Substitutions in a nanobody against a Saprospiraceae 2Fe-2S domain

The surface covered by the nanobody is a patch of strands and neighbouring loops on a 2Fe-2S iron-sulfur cluster binding domain-containing protein from a Saprospiraceae bacterium. All structures and outcomes here are model predictions, and none has been checked by experiment.

Target sequence: MEWLTVYIRDKNQIDHAIQIPNEASYSLMELLKASELPILGTCGGMALCASCHIYVHSENILPGMKDAEELLLDSLVNSQTNSRLSCQIPVGDYLDQLIIEIADQ

Starting nanobody: QVQLQESGGGLVQAGGSLRLSCAASGRTDSIYTMGWFRQAPGKEREFVAAISTYFTFTKYVDSVKGRFTISRDNSKNTVYLEMNSLKPEDTAVYYCGARISNRGLNMEPETVNYWGQGTQVTVSS

Co-folded model of the target and the binder:
């Protein structure tokens, strides 16, 4: 099983490095939730897509945004040009060395 | 462009410590990753450690984990490599490298945009 490294700045501006399995059946959100990041528990249980909103800081070439993702991000007050929804990003080789920030206001 | 100047190399006994410095000048705000590499005679240049310039992420080659620490001082545009518990196997020319693209911390020599001239580290047994 191949492992990927993802670098994450959480809501409290604390930086984490995590290892995720390269398993295409998962989304990035699912593997972020499975990680034991001690300060991410505040956003659990909400059905709103804003709970998976991230900023992508690295230059990885990710799968393109579908219309539904784009429309949802356009509705968020804190969206930026580097915004994605982590639930809409399947796990794949392109995630290795990804640098992201968890969006929250 | 970017210029890198290493310093701090020298001769040290096994078990000893050294601190290398890499001063960056020029368009330093374009640098996303800085790192240290080393090259022993007859070997290829190998990655040692990297640090992000806009975040706090670091990465080390396994053989130096727990012994070497990379750090930086943005006010001086300087990156350091603190080397403890040195072994004869650490003997090499140490090079500072800078990368202007934000592509994580896997710094392959081929992806480095700017190199310093190198500083010799010799660890005697």
């Amino acid at each position: 099983m191949e492992w990927l490294t993802v670098y994450i700045r959480d809501k409290n501006q604390i930086d984490h490095a995590i290892q995720i399995p390269n398993e295409a059946s998962y989304s990035l959100m699912e593997l972020l939730k499975a990680s034991e990041l001690p300060i991410l528990g505040t956003c659990g249980g909400m059905a709103l897509c804003a709970s998976c909103h991230i900023y992508v800081h690295s230059e990885n070439i990710l799968p393109g945004m579908k219309d539904a993702e784009e429309l949802l991000l356009d509705s968020l007050v804190n969206s930026q040009t580097n915004s994605r929804l982590s639930c809409q990003i399947p796990v794949g080789d392109y995630l290795d060395q990804l640098i992201i920030e968890i969006a929250d206001q | 462009q970017v210029q890198l100047q290493e310093s701090g190399g020298g001769l040290v006994q096994a078990g000893g410590s050294l601190r290398l410095s890499c001063a960056a000048s020029g368009r330093t705000d374009s640098i996303y990753t800085m790192g240290w590499f080393r090259q022993a005679p007859g070997k290829e240049r190998e990655f040692v450690a990297a640090i992000s310039t806009y975040f706090t992420f670091t990465k080390y080659v396994d053989s130096v984990k727990g012994r070497f620490t990379i750090s930086r001082d943005n006010s001086k545009n300087t990156v350091y490599l603190e080397m403890n518990s040195l072994k004869p196997e650490d003997t090499a020319v140490y090079y500072c490298g800078a990368r202007i693209s934000n592509r994580g911390l896997n710094m392959e020599p081929e992806t480095v945009n700017y190199w310093g001239q190198g500083t010799q580290v010799t660890v005697s047994s």

Numbering runs sequentially along each chain and follows no antibody scheme. The target's strands present Y7, I8, R9, D15, H16 and I99, and its loops present H57, S58, E59 and Q97. The binder's CDR2 lies mostly against the strands, while CDR3 reaches the loops and target Y7. Every substitution is in the binder, and each step is compared with the parent, the best design up to that point.

Step 1 is F57L+S101R. Binder F57 packs against target Y7, I8, D15 and H16, and S101 only grazes target E59. The variant is far inferior by the score, and the starting design remains the parent. No reliable pose emerges. Leucine may cover the strands less well than a flat ring, but the two substitutions cannot be separated here.

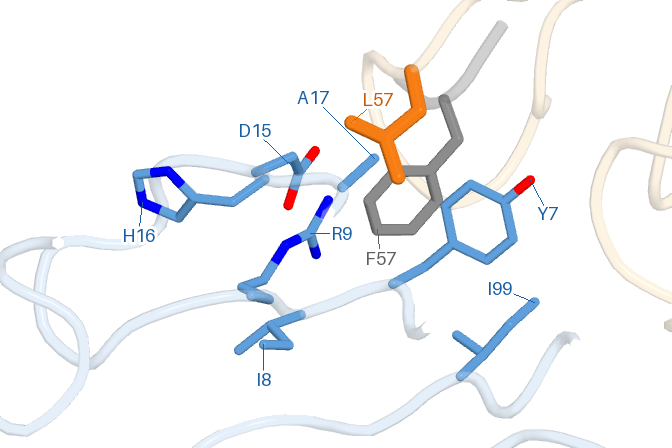
F57L near target Y7, I8, D15 and H16, with the old side chain in gray, the new one in orange and target residues in blue. Throughout, dashed lines are the polar contacts of just the one model drawn; the description keeps to bonds found in a majority of the models.

Step 2 is Y54N, at a CDR2 position in marginal contact with target R9. Predicted affinity rises, and this variant becomes the parent. The asparagine is just as marginal against R9, so the contacts do not explain the gain.

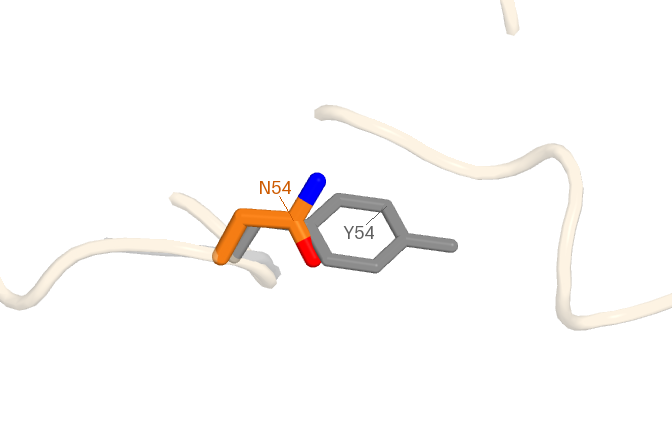
Y54N, with no target residue close enough to be drawn.

Step 3 is I100E+N102R+T111D. Binder I100 and T111 have no lasting target contact. N102 packs on target S58, hydrogen-bonds to the backbone of H57 and pairs with E59 through its own backbone. The combination is predicted to be advantageous, and all three substitutions are carried forward. R102 keeps those interactions and adds packing and a salt bridge with E59, while E100 and D111 stay off the target. Elsewhere, binder Y32 now packs on target I99, S101 hydrogen-bonds to E59, and G104 pairs backbone to backbone with Q97. A positive charge beside the acidic loop is a plausible cause, though its share is not isolated.

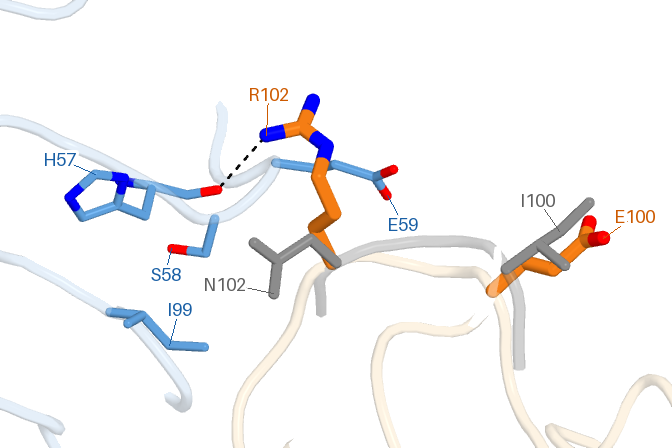
N102R and I100E, with target H57, S58, E59 and I99.

Step 4 is R103T. The arginine lies only lightly against target S58, Q97 and I99. Predicted affinity falls steeply, and the parent stands. Threonine skims target E59 and Q97, and binder F57 gains packing on I99, but the neighbours suffer: R102 loses its contacts with target H57 and S58, and G104 its backbone bond to Q97. A short, β-branched residue here probably shifts CDR3 out of place.

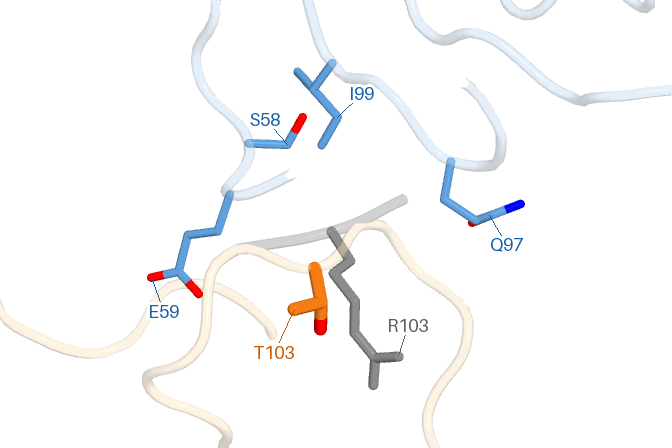
R103T, with target S58, E59, Q97 and I99.

Step 5 is R103T+E110S, pairing the same replacement with one at binder E110, which makes no persistent target contact. Again the result is far inferior by the score and is set aside. S110 does not engage the target either. Binder F57 picks up target I99 but loses H16, F55 loses D15, and R102 again gives up its bond to the H57 backbone. The recurring loss suggests that threonine at 103 disturbs its neighbour.

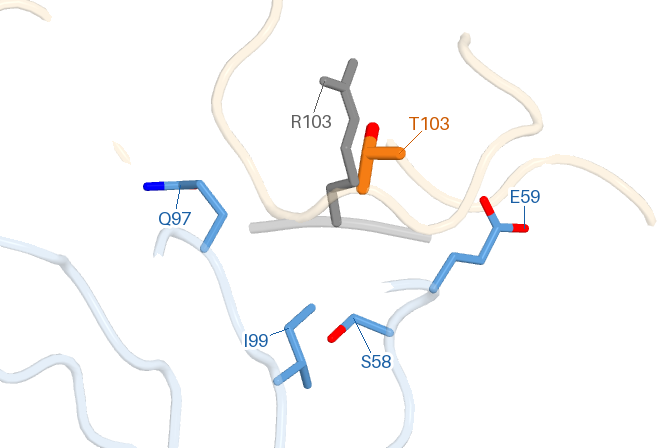
R103T as modelled in step 5, with target S58, E59, Q97 and I99.

Step 6 is F55I+F57S+S101N. Binder F55 rests on target R9, D15, H57 and I99, F57 covers Y7, I8, D15 and H16, and S101 hydrogen-bonds to E59. The set is predicted to be severely damaging and is dropped. The variant cannot be placed on the target with confidence. Removing both rings probably strips away much of the CDR2 packing, although S101N may contribute.

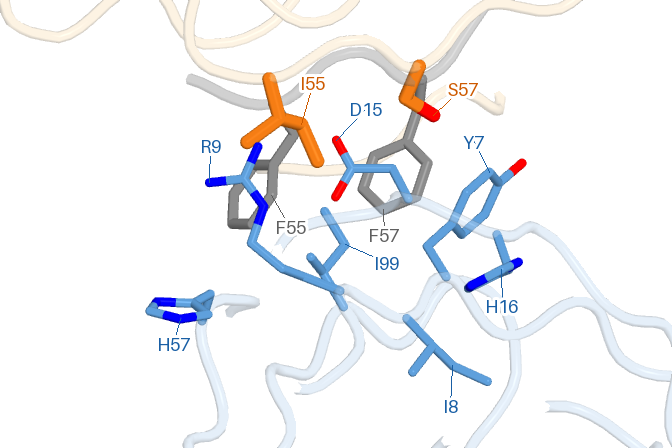
F57S and F55I laid onto the parent's pose, with target Y7, I8, R9, D15, H16, H57 and I99.

Step 7 is Y32I+R102K+N106F. Binder Y32 packs on target I99 and bonds to the H57 backbone, R102 engages H57 through E59, and N106 packs on Q97 and bonds to it through its backbone. A large fall in predicted affinity leaves the parent unchanged, and the binding mode becomes uncertain. Isoleucine lacks a hydroxyl, lysine offers fewer hydrogen-bonding options than arginine, and phenylalanine brings bulk to a polar contact. Any of these could be responsible.

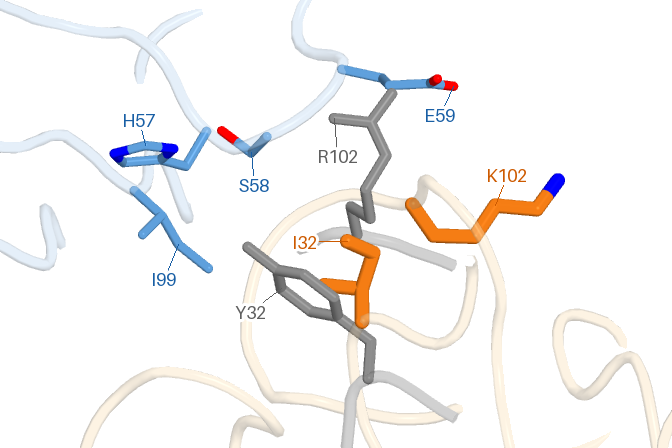
R102K and Y32I, with target H57, S58, E59 and I99.

Step 8 is G104N, where the glycine's backbone pairs with that of target Q97. This substitution is predicted to be highly damaging, so glycine stays. No dependable pose is found. The loop likely needs either glycine's unusual backbone angles or its lack of a side chain to approach so closely.

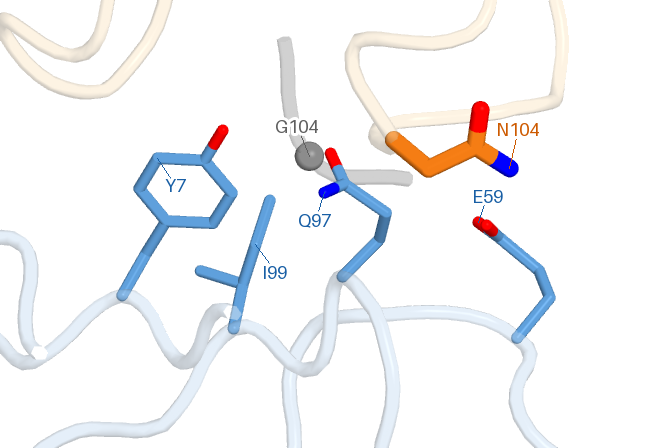
G104N, with target Y7, E59, Q97 and I99.

Step 9 is S101R+N106T. Binder S101 hydrogen-bonds to target E59, and N106 has packing and a backbone bond with Q97. The pair is superior by the score and becomes the parent. R101 forms a salt bridge with E59, T106 keeps the earlier contacts and adds a side-chain hydrogen bond to Q97, and binder R103 now packs on Q97 too. Either substitution could account for the gain. Since R101 is accommodated here, F57L looks the likelier problem in step 1, though the parent was different then.

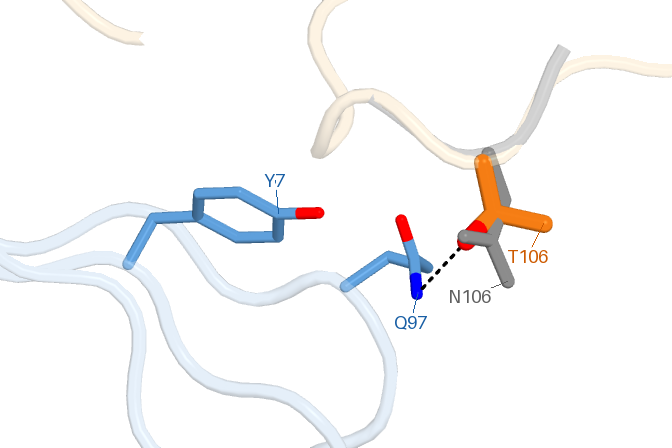
N106T, with target Y7 and Q97.

Step 10 is F55Y, adding a hydroxyl to the ring that sits against target R9, D15, H57 and I99. Predicted affinity falls, and phenylalanine is retained. Tyrosine keeps R9, D15 and I99 but loses H57, and binder F57 comes away from target I8. The site seems to fit phenylalanine closely enough that a hydroxyl nudges both rings.

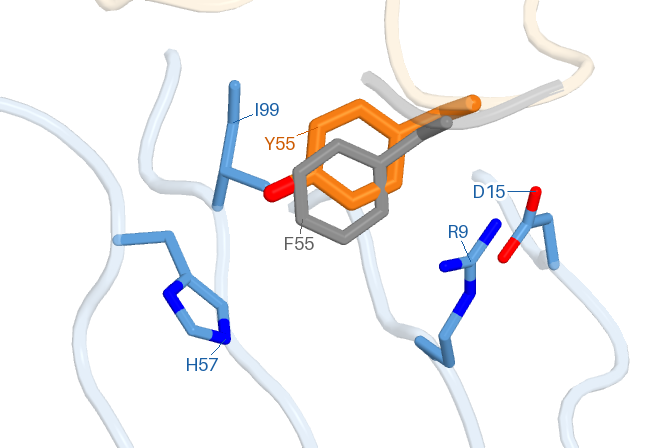
F55Y, with target R9, D15, H57 and I99.

Step 11 is R102Y. The arginine bonds to the backbone of target H57, packs on S58 and E59, and holds E59 by backbone pairing and a salt bridge. By the score the variant is far inferior, and it is discarded. It has no well-defined pose. Lost charge alone is an unlikely explanation, because neutral asparagine sat here in the starting complex; the rigid ring probably also fits poorly against this loop.

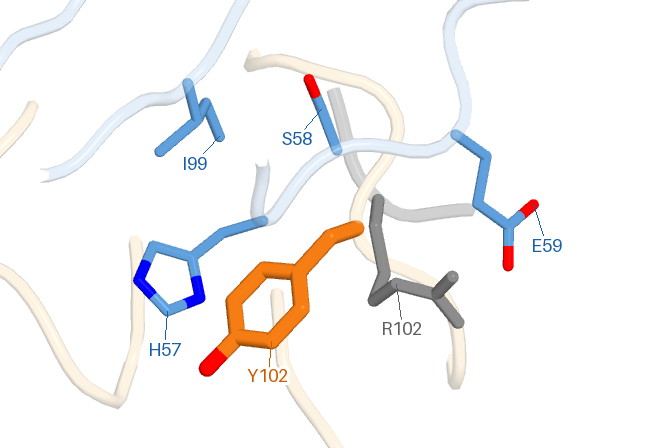
R102Y, with target H57, S58, E59 and I99.

Step 12 is R103N+T106S. Both binder residues pack on target Q97, and T106 also bonds to it through backbone and side chain. The pair is predicted to be damaging and is not kept. N103 and S106 make the same kinds of contact as before, so the contacts offer no clear reason for the decline.

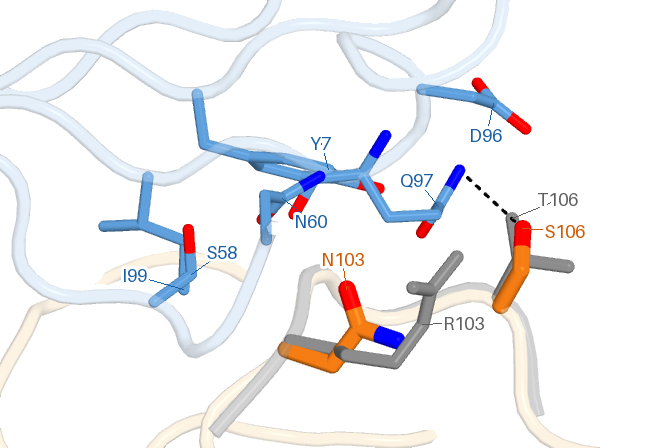
R103N and T106S, with target Y7, S58, D96, Q97 and I99.

Step 13 is R102L+L105P+T106D. Binder R102 engages target H57 through E59, L105 packs on Y7 and bonds through its backbone to Y7 and Q97, and T106 holds Q97. Predicted affinity falls sharply, and the parent is retained. L102 keeps packing and backbone pairing but loses the salt bridge and the bond to H57. P105 still touches Y7 without the backbone bonds, which fits proline's missing amide hydrogen and restricted shape. D106 lacks the side-chain bond to Q97. Binder F57 gains target I99, while Y32 loses it and F55 loses D15. The combined loss of polar contacts is the likely cost.

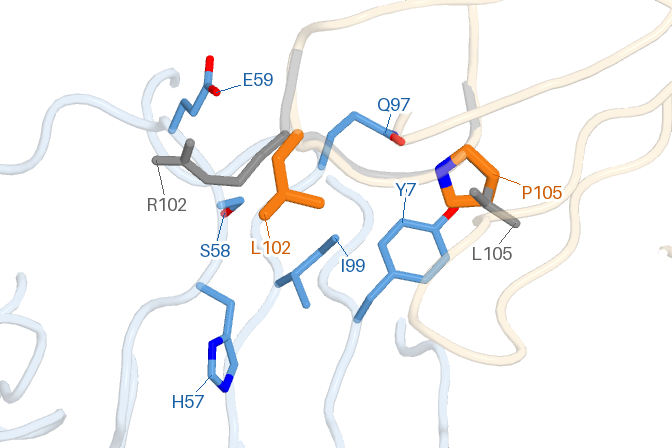
R102L and L105P, with target Y7, H57, S58, E59, Q97 and I99.

Step 14 is T56G. The threonine hydrogen-bonds to target D15 through both its backbone and its side chain. Glycine proves far inferior by the score and is not adopted. Only the backbone bond survives. The hydroxyl appears to be an important partner for the aspartate, and glycine may also loosen the stretch between the two CDR2 rings.

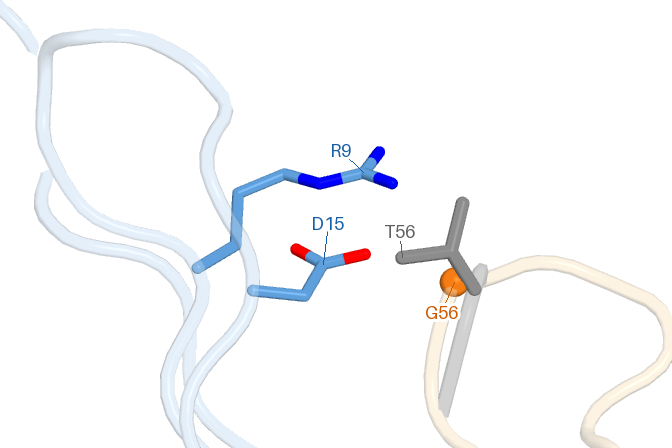
T56G, with target R9 and D15.

Step 15 is N54S+R102N+T106N, which restores the starting residues at 102 and 106. Binder N54 grazes target R9, R102 binds along H57 to E59, and T106 bonds to Q97. Predicted affinity falls, so the parent holds. S54 remains marginal, N102 has no salt bridge, and N106 lacks the side-chain bond. Binder R101 gains packing on target E59, but Y32 leaves I99, R103 stops packing on Q97, and G104 loses its backbone bond. This is consistent with R102 and T106 helping to seat CDR3, without isolating either.

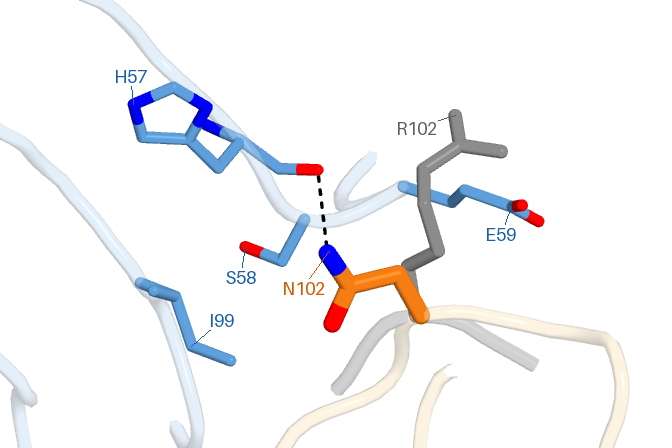
R102N, with target H57, S58, E59 and I99.

Step 16 is F55Y+F57P. Binder F55 contacts target R9, D15, H57 and I99, and F57 contacts Y7, I8, D15 and H16. The pair is predicted to be very damaging and is rejected. No trustworthy pose remains. F55Y alone cost less and kept a pose, which points to proline adding harm by removing the aromatic ring and constraining the backbone.

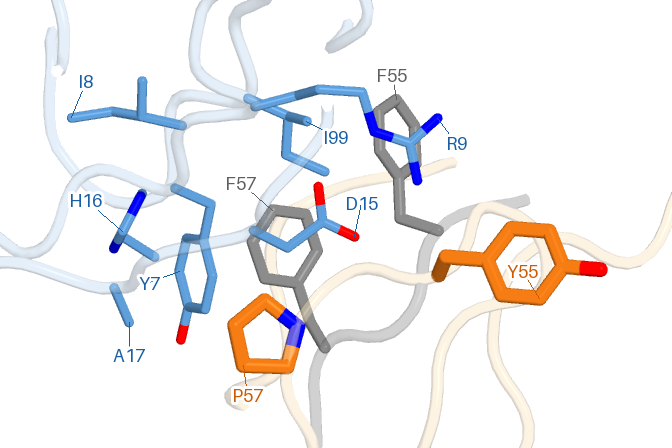
F57P and F55Y laid onto the parent's pose, with target Y7, I8, R9, D15, H16 and I99.

Step 17 is F55W+R102K, replacing the ring on target R9, D15, H57 and I99 and the arginine that bridges to E59. There is a large drop in predicted affinity, and the parent stays. The complex is not confidently modelled. Tryptophan may be too large where even tyrosine was unfavourable, but lysine at 102 is never tried alone and may share the blame.

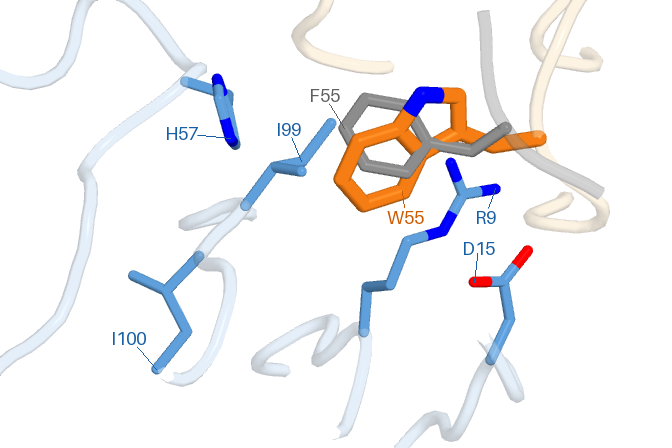
F55W, with target R9, D15, H57 and I99.

The best design is the one from step 9, carrying Y54N+I100E+S101R+N102R+N106T+T111D. It is far superior to the start by the score, and its interface is predicted with confidence.

Final nanobody: QVQLQESGGGLVQAGGSLRLSCAASGRTDSIYTMGWFRQAPGKEREFVAAISTNFTFTKYVDSVKGRFTISRDNSKNTVYLEMNSLKPEDTAVYYCGARERRRGLTMEPEDVNYWGQGTQVTVSS

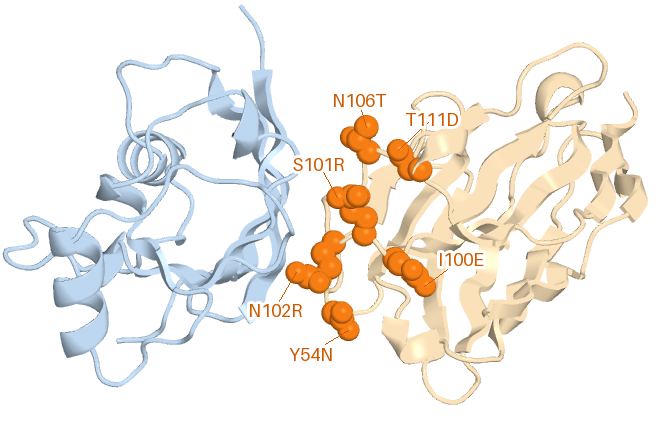
The final complex, with the target in pale blue, the binder in pale orange and the side chains that differ from the start as orange spheres.

On the target's strands, the predictions favor phenylalanine at binder 55 against R9, D15, H57 and I99, and phenylalanine at 57 across Y7, I8, D15 and H16. Between them, threonine at 56 offers a hydroxyl to target D15. Binder Y32 adds packing on target I99, and the peripheral position 54 does better with asparagine than tyrosine.

On the loops, they favor arginines at binder 101 and 102 facing target E59, and arginine at 103, glycine at 104, leucine at 105 and threonine at 106 along target Q97, with L105 also resting on Y7. Much of this contact runs through the binder's backbone, so the shape of CDR3 probably matters alongside its side chains.

The clearest things to avoid, each unfavourable on its own in the models, are tyrosine at binder 55 or 102, glycine at 56, threonine at 103 and asparagine at 104. Non-aromatic residues at 57, lysine at 102 and proline at 105 also appear only in poorly ranked designs, though always together with other substitutions.